# Mutating a minibinder against a DUF4296 domain-containing protein

The target was a DUF4296 domain-containing protein from Bacteroidota, possibly a single domain of it: MQIYKWFFLLITFIGLCACIRPKERKPANLIEPLKMTQILTDLQLADAYVAIQKSESKDIKQLSTHLQDSLFKKHQITRAQFETSMKWYAAHAEELDKIYDQVIQQLELMKEQNKTAIKHN

The starting design was a minibinder of 64 residues: QWPGGVSSDEVTDLALRHFRETLDRAEEIADRILPPDASAKERRDASYYIAAVLIPERIFNPGQ

The site lay across the target's helices and mixed nonpolar patches with charged side chains. The binder's opening loop and the early part of its first helix covered target L45, A48, Y49 and I52, and that helix also ran along the target from Y100 to N114. The binder's second helix passed target D97, Y100, A90 and M86, ending near D47, Q68 and F82.

All structures and binding effects described here were computed, and none was measured. Each round mutated the working design, meaning the best binder up to that point.

1. Per the model, H18→Q moved binding neither up nor down relative to the starting design. In the binder's first helix, histidine had donated or accepted a hydrogen bond at target D47, whereas glutamine only grazed target D47, A48 and A51. Elsewhere, binder F60 picked up a contact with target E83. The hydrogen bond appeared to be worth little, although the new contact could have offset its loss. Histidine was retained.

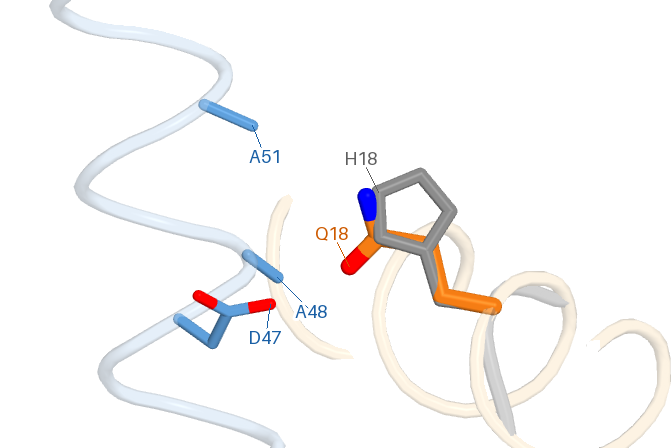
H18→Q is shown with the old side chain in gray, the new one in orange, and target D47, A48 and A51 in blue. Here and below, any dashes link polar atoms that lie close in one sampled model; the text goes by what most predictions agree on, which may be fewer bonds.

2. The A52→I mutation was predicted to compromise affinity for the target. Binder A52, in the second helix, had rested against target A90 while its backbone formed a hydrogen bond with target Y100. Isoleucine kept the A90 contact and reached target M86 and L96, but the hydrogen bond disappeared and binder A51 came away from Y100. The larger, branched side chain probably wedged the helix off a surface that alanine let it approach closely. The mutation was discarded.

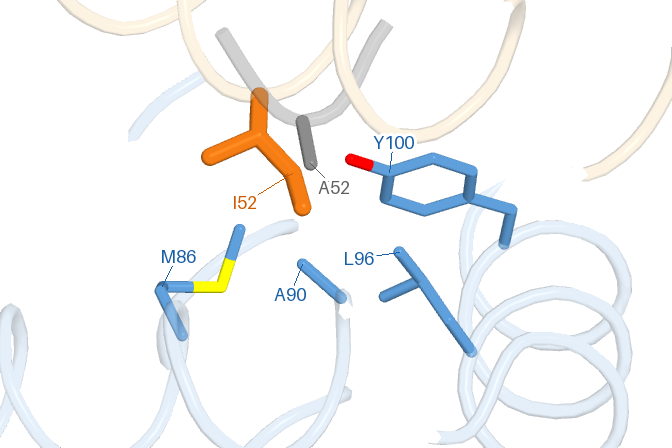
A52→I is shown with target M86, A90, L96 and Y100.

3. Compared with the working design, the binder carrying W2→D showed a loss of predicted affinity. Tryptophan in the opening loop had lain against target L45 and Y49, and aspartate found no lasting contact. Neighboring binder P3 also lost its packing and its backbone hydrogen bond to target Y49. A broad aromatic ring suits such a nonpolar patch much better than a small charged group, and it likely anchored this end of the loop. Tryptophan stayed.

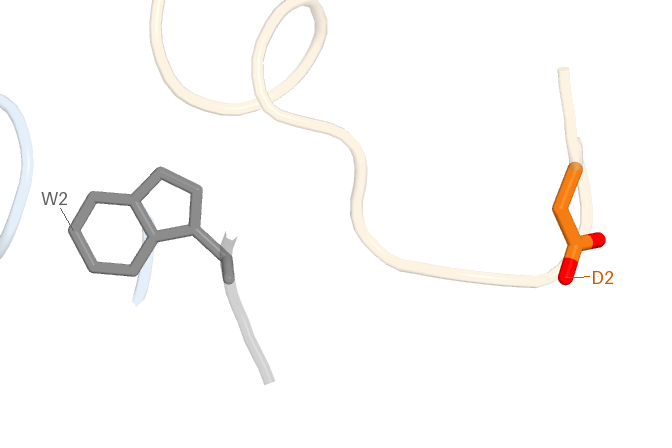
W2→D is shown with the old binder laid onto the new pose and no target residue near enough to draw.

4. The computed effect of K41→R on binding was essentially null. Lysine, in the second helix, had only brushed target E94, and arginine did the same. Exchanging one long, positive side chain for another at the rim of the interface left the chemistry much as it was, and the working design kept lysine.

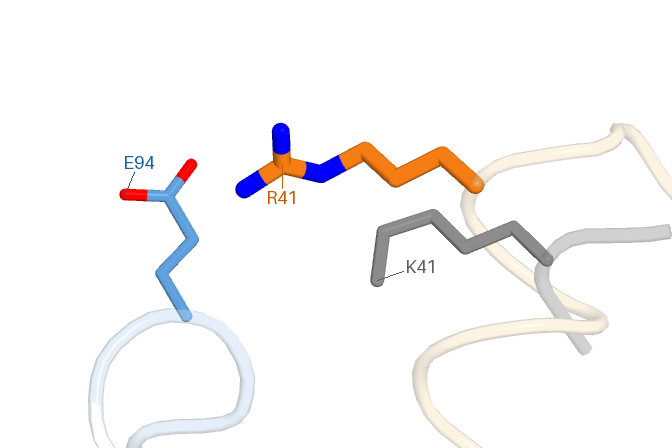
K41→R is shown beside target E94.

5. After L14→F, modelled binding moved downward. Leucine in the first helix had fitted against target A48 and I52. Phenylalanine kept those contacts and added target A51, while binder A15 gained target L107 and, farther away, binder F60 lost target F72. The local contacts did not explain the decline, though the rigid ring may have shifted how the binder sat. Touching more of the target was no guarantee of a better design, and leucine remained.

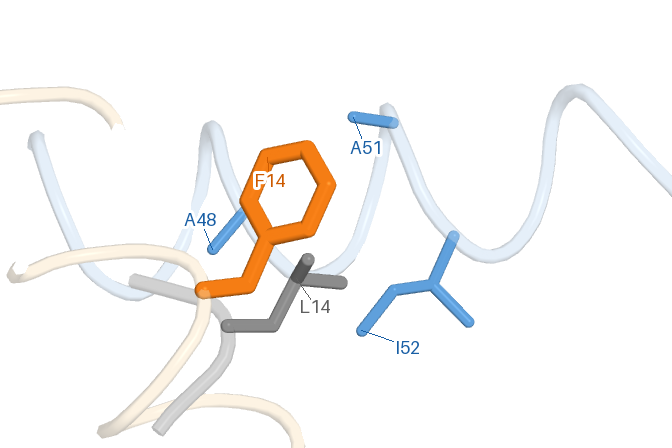
L14→F is shown with target A48, A51 and I52.

6. The A51→Y mutation weakened predicted affinity. At this position in the binder's second helix, alanine and tyrosine alike lay against target Y100, so the large ring gained no new partner. Meanwhile, binder A52 lost its backbone hydrogen bond to Y100, and binder H18 lost its bond to target D47. As in round 2, added bulk near Y100 seemed to disturb a close fit. The alanine was kept.

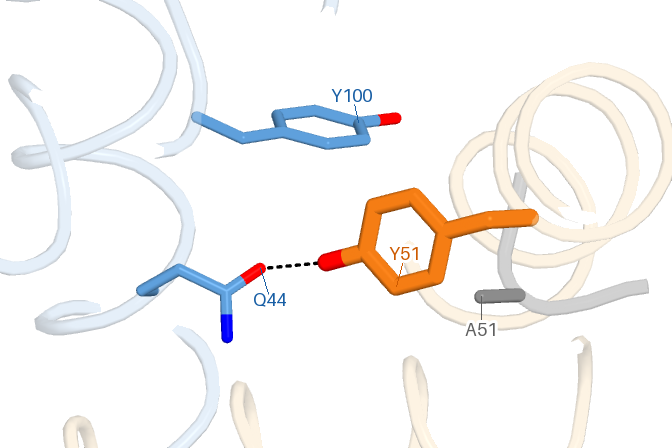
A51→Y is shown with target Q44 and Y100.

7. Against the working design, the binder carrying P56→N showed a gain in predicted affinity. Proline had pressed on target M86, while asparagine made only glancing contact with target F82 and M86. Binder A52 now reached M86 and binder F60 reached target E83, although the hydrogen bond from binder H18 to target D47 was lost. Proline lacks the backbone amide hydrogen that a regular helix needs, so removing it may have let the second helix settle more comfortably. P56→N was carried forward.

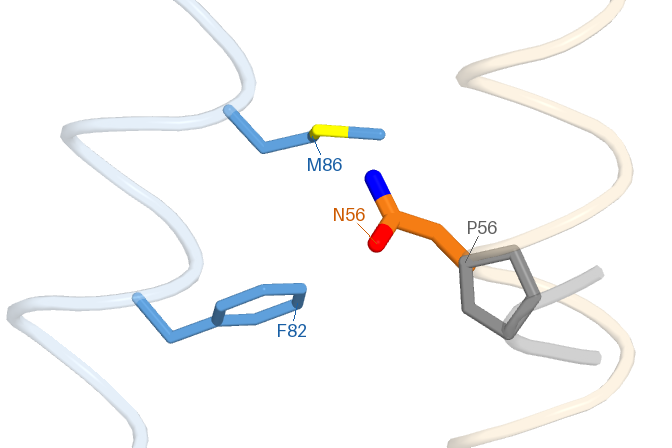
P56→N is shown with target F82 and M86.

8. The predicted effect of H18→Y on the new working design was neutral. Histidine by then only skimmed target D47 and A51, and tyrosine made firmer contact with that alanine. An alanine offers an aromatic ring little surface to bury, which may be why the closer contact brought no clear benefit. The mutation was not adopted.

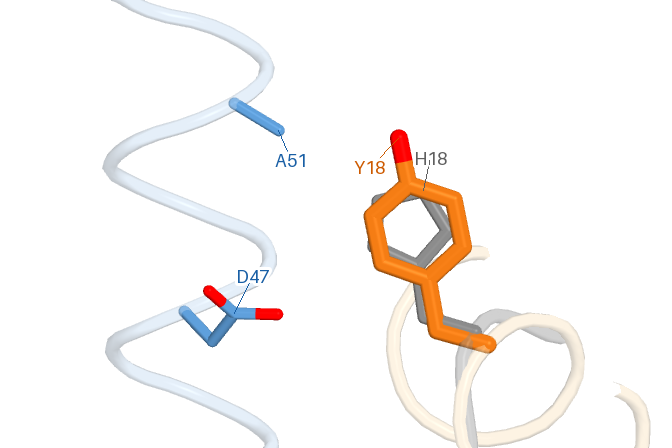
H18→Y is shown with target D47 and A51.

9. According to the model, binding held roughly level after L34→M. This residue sat in the loop between the binder's helices, where neither leucine nor methionine stayed in contact with the target. A swap between similarly sized nonpolar residues presumably had little to act on there, and leucine was left in place.

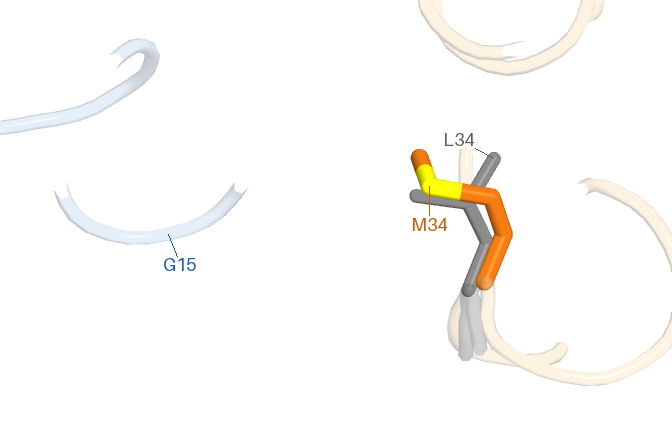
L34→M is shown with target G15.

10. The N56→Y mutation was predicted to leave affinity about the same. Where asparagine had lightly touched target F82 and M86, tyrosine lay against target E83 and formed a hydrogen bond with it. Binder Y48 gained a backbone hydrogen bond to target Y100, and binder A52 lost target M86. That such different side chains fared alike suggested that the gain in round 7 came more from removing proline than from anything particular to asparagine. The working design kept N56.

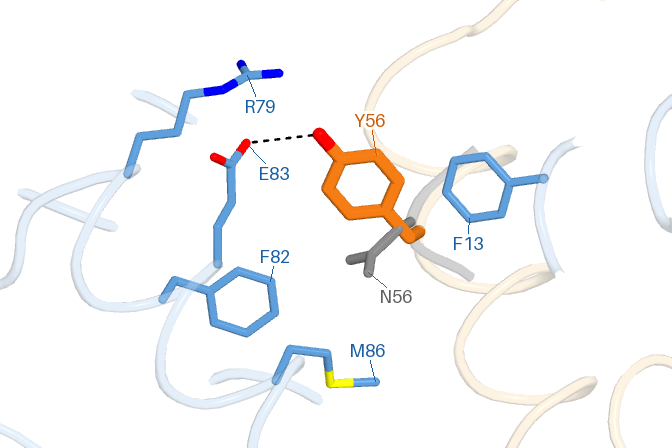
N56→Y is shown with target F13, R79, F82, E83 and M86.

11. Relative to the working design, the binder carrying E57→F showed no real change in computed affinity. Glutamate in the second helix had leaned on target Y4, outside the main site. Phenylalanine held no stable contact, while binder P62 gained one with target K61. The Y4 contact appeared dispensable, and a nonpolar ring with nothing to cover offered no evident advantage. Glutamate stayed.

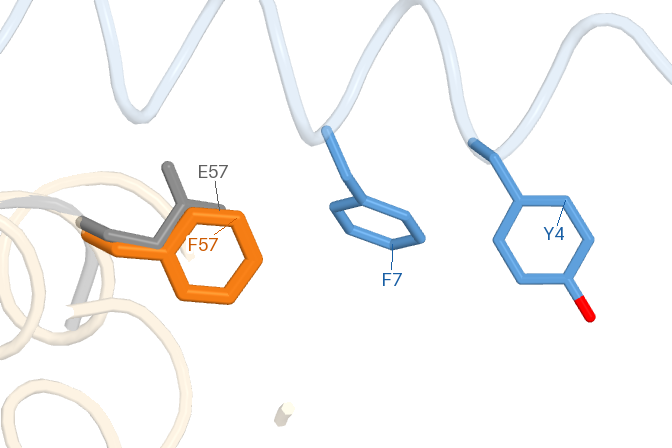
E57→F is shown with target Y4 and F7.

12. For S8→D, the modelled effect on binding was negligible. This residue, at the start of the first helix, formed a hydrogen bond to target N114 both before and after the mutation. The bond used the binder's backbone, which probably explains why the side chain could take on a charge without consequence. Serine was retained.

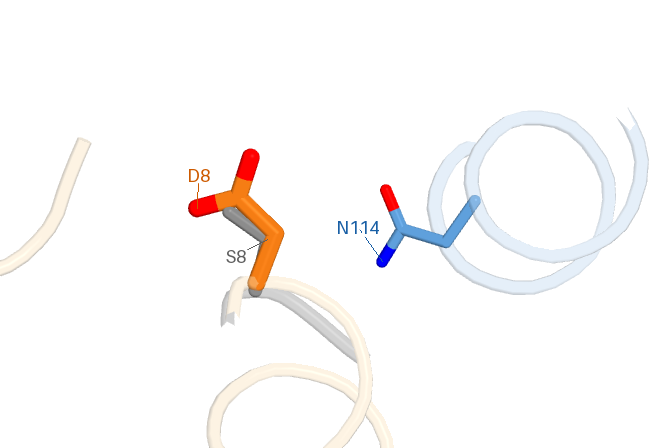
S8→D is shown beside target N114.

13. Predicted binding neither rose nor fell after Y49→R. The binder's tyrosine, in the second helix, had contacted target I14 and A90, whereas arginine only brushed target A90 and A91. Giving up that packing had no apparent cost, so this ring seemed to contribute less than the tryptophan in the opening loop. The mutation was not carried forward.

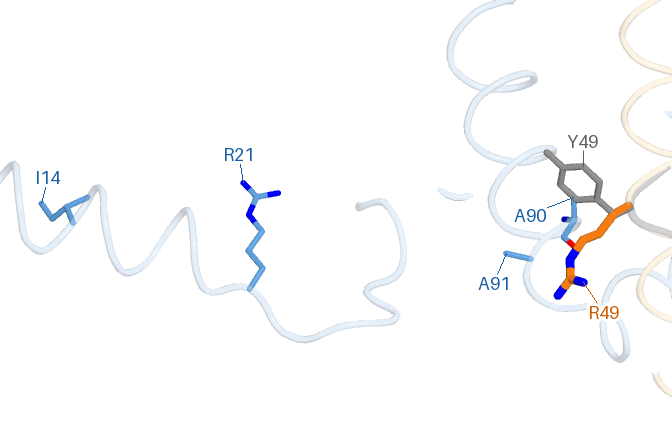
Y49→R is shown with target I14, R21, A90 and A91.

14. The F60→L mutation spared predicted affinity. At the end of the second helix, phenylalanine had nestled among target F72, R79, F82 and E83, while leucine kept only a faint contact with E83. The contacts alone did not explain why so much packing could be shed. The ring's partners had shifted in earlier rounds, so it may have been loosely seated. Phenylalanine remained in the working design.

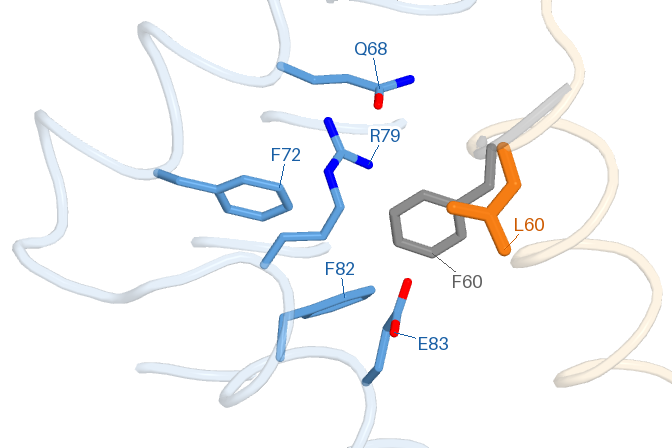
F60→L is shown with target Q68, F72, R79, F82 and E83.

15. In comparison to the working design, the binder carrying H18→R had about the same predicted affinity. Arginine turned histidine's light contacts into a salt bridge with target D47 and packing against target A51. An ion pair on a protein surface often gains little once the costs of shedding water and fixing a flexible side chain are paid. With glutamine, tyrosine and arginine all tolerated, position 18 appeared to have little influence, and histidine was kept.

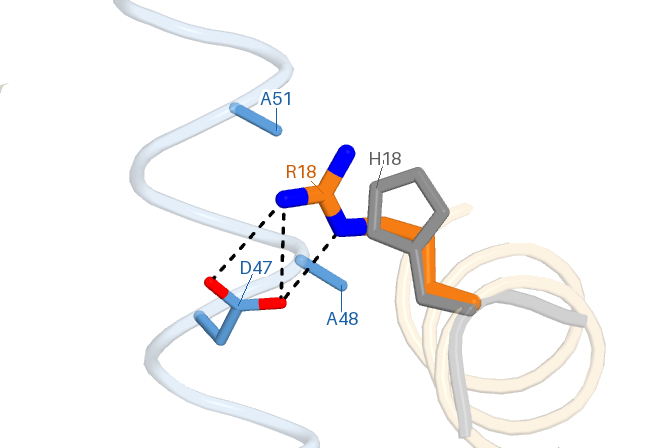
H18→R is shown with target D47, A48 and A51.

16. The computed effect of F19→L + R44→F on binding was favorable. In the first helix, leucine met the same target residues as phenylalanine had: Q44, Y100, V103 and I104. In the second, binder R44 gave up its salt bridge to target D97, and the new ring spread across target A93, E94 and D97. Binder Y48 gained target L96, and binder H18 regained its hydrogen bond to target D47, while binder D45, A51 and A52 lost contact with target A93, Y100 and M86, respectively. Leucine may have fitted its nonpolar patch more easily, or the ring's packing may have been worth more than the ion pair. Neither mutation was tried alone, so neither could be given the credit, and both entered the working design.

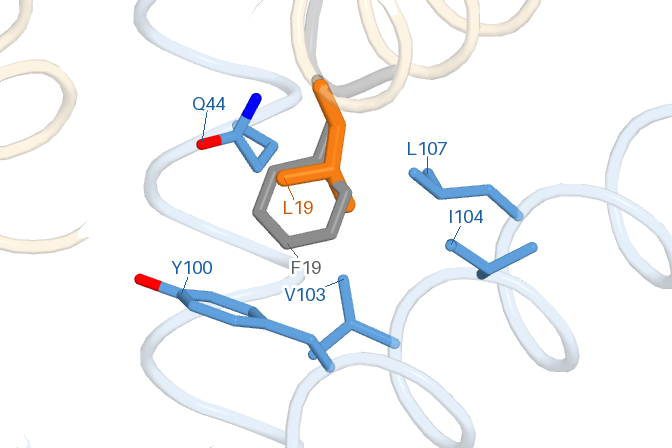
F19→L is shown with target Q44, Y100, V103, I104 and L107.

17. In the model, binding declined after V11→A. Valine in the first helix had sat against target L45 and Y49, while alanine scarcely reached target L45, A48 and I52. Binder S8 and T12 also lost their hydrogen bonds to target N114, and binder L19 came off target Y100. Trimming the valine probably left a gap over the nonpolar patch and loosened the seating of the helix well beyond the mutation. Valine was kept.

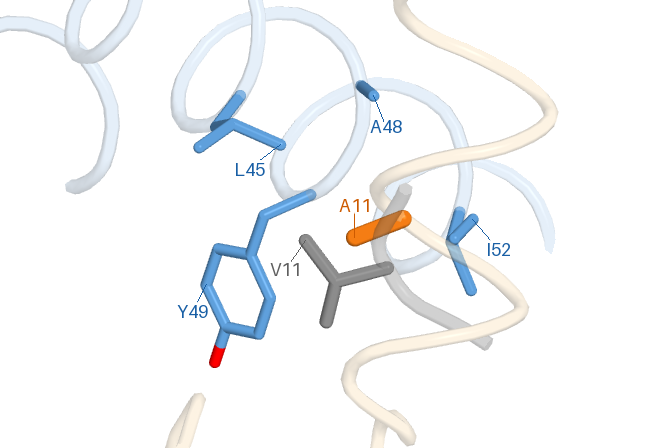
V11→A is shown with target L45, A48, Y49 and I52.

18. The E10→L mutation left expected affinity essentially intact. Glutamate, early in the first helix, had already lain against target I52, and leucine did likewise, while binder D13 lost packing against target K111. The carbon stem of glutamate may have supplied all the nonpolar contact this position could use. The working design retained it.

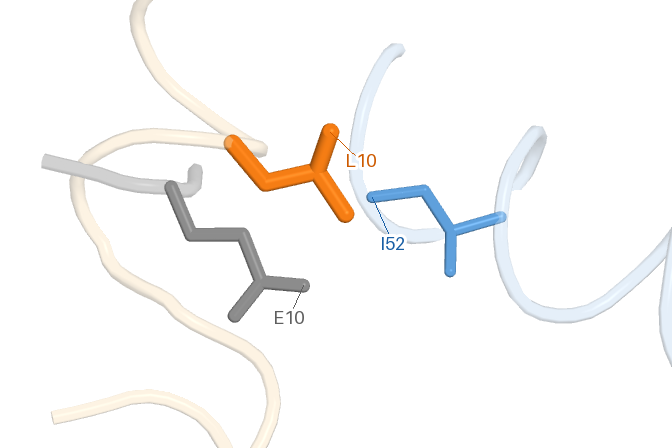
E10→L is shown beside target I52.

19. Per the model, T22→S moved binding upward relative to the working design. Neither threonine nor serine at this position in the first helix kept any contact with the target, and the only change elsewhere was that binder D13 no longer packed against target K111. The contacts did not account for the gain. Removing threonine's branching methyl group might have eased the helix or the binder's internal packing. T22→S was adopted.

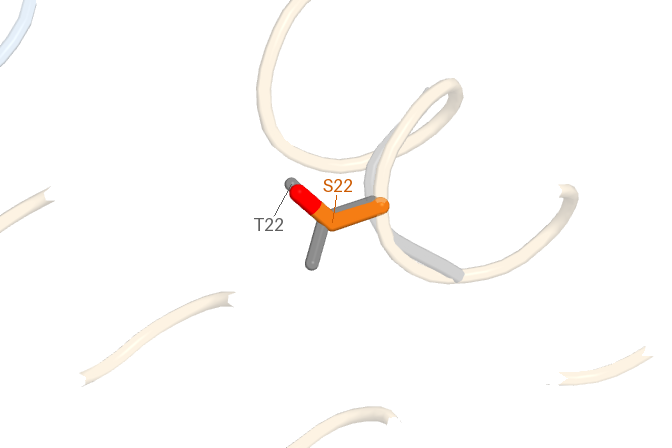
T22→S is shown with no target residue near enough to draw.

The best design overall carried F19→L + T22→S + R44→F + P56→N. It was predicted to bind far better than the starting design, and its interface was modelled with confidence.

Its sequence was: QWPGGVSSDEVTDLALRHLRESLDRAEEIADRILPPDASAKERFDASYYIAAVLINERIFNPGQ

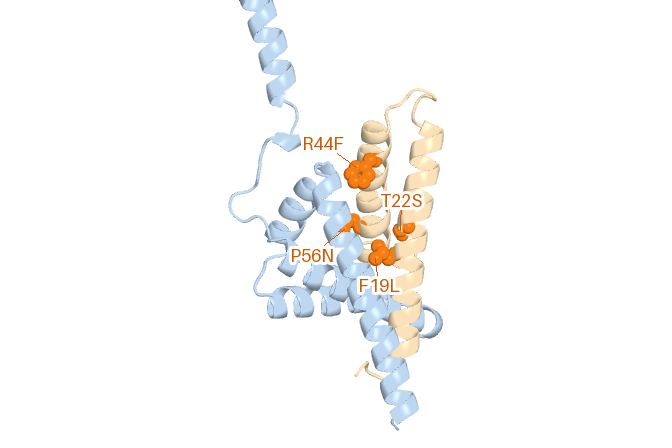
The final complex is shown with the target in pale blue, the binder in pale orange, and the side chains that differ from the start as orange spheres.

The predictions favored a binder that covered the target's L45, A48, Y49 and I52 patch with nonpolar side chains of matching size: a large aromatic at binder position 2, valine at 11 and leucine at 14. Aspartate at 2, the smaller alanine at 11 and the larger phenylalanine at 14 were all disfavored. Around target Y100, the best design placed binder L19, L23, Y48 and I55, with binder F44 lying across target A93, E94 and D97. The support for L19 and F44 applied only to the pair. Binder L16 covered target I104 and L107, and binder D13 and R20 formed salt bridges with target K111 and E108, although these positions, like 23, 48 and 55, were never varied.

The predictions also favored keeping binder positions 51 and 52 small, avoiding proline at 56, and using serine rather than threonine at 22, away from the interface. They were largely indifferent to the mutations tried at binder positions 8, 10, 18, 34, 41, 49, 57 and 60, even when a salt bridge was added. Overall, they pointed to snug nonpolar packing and helices free to lie close to the target, with no extra bulk where the fit was already tight.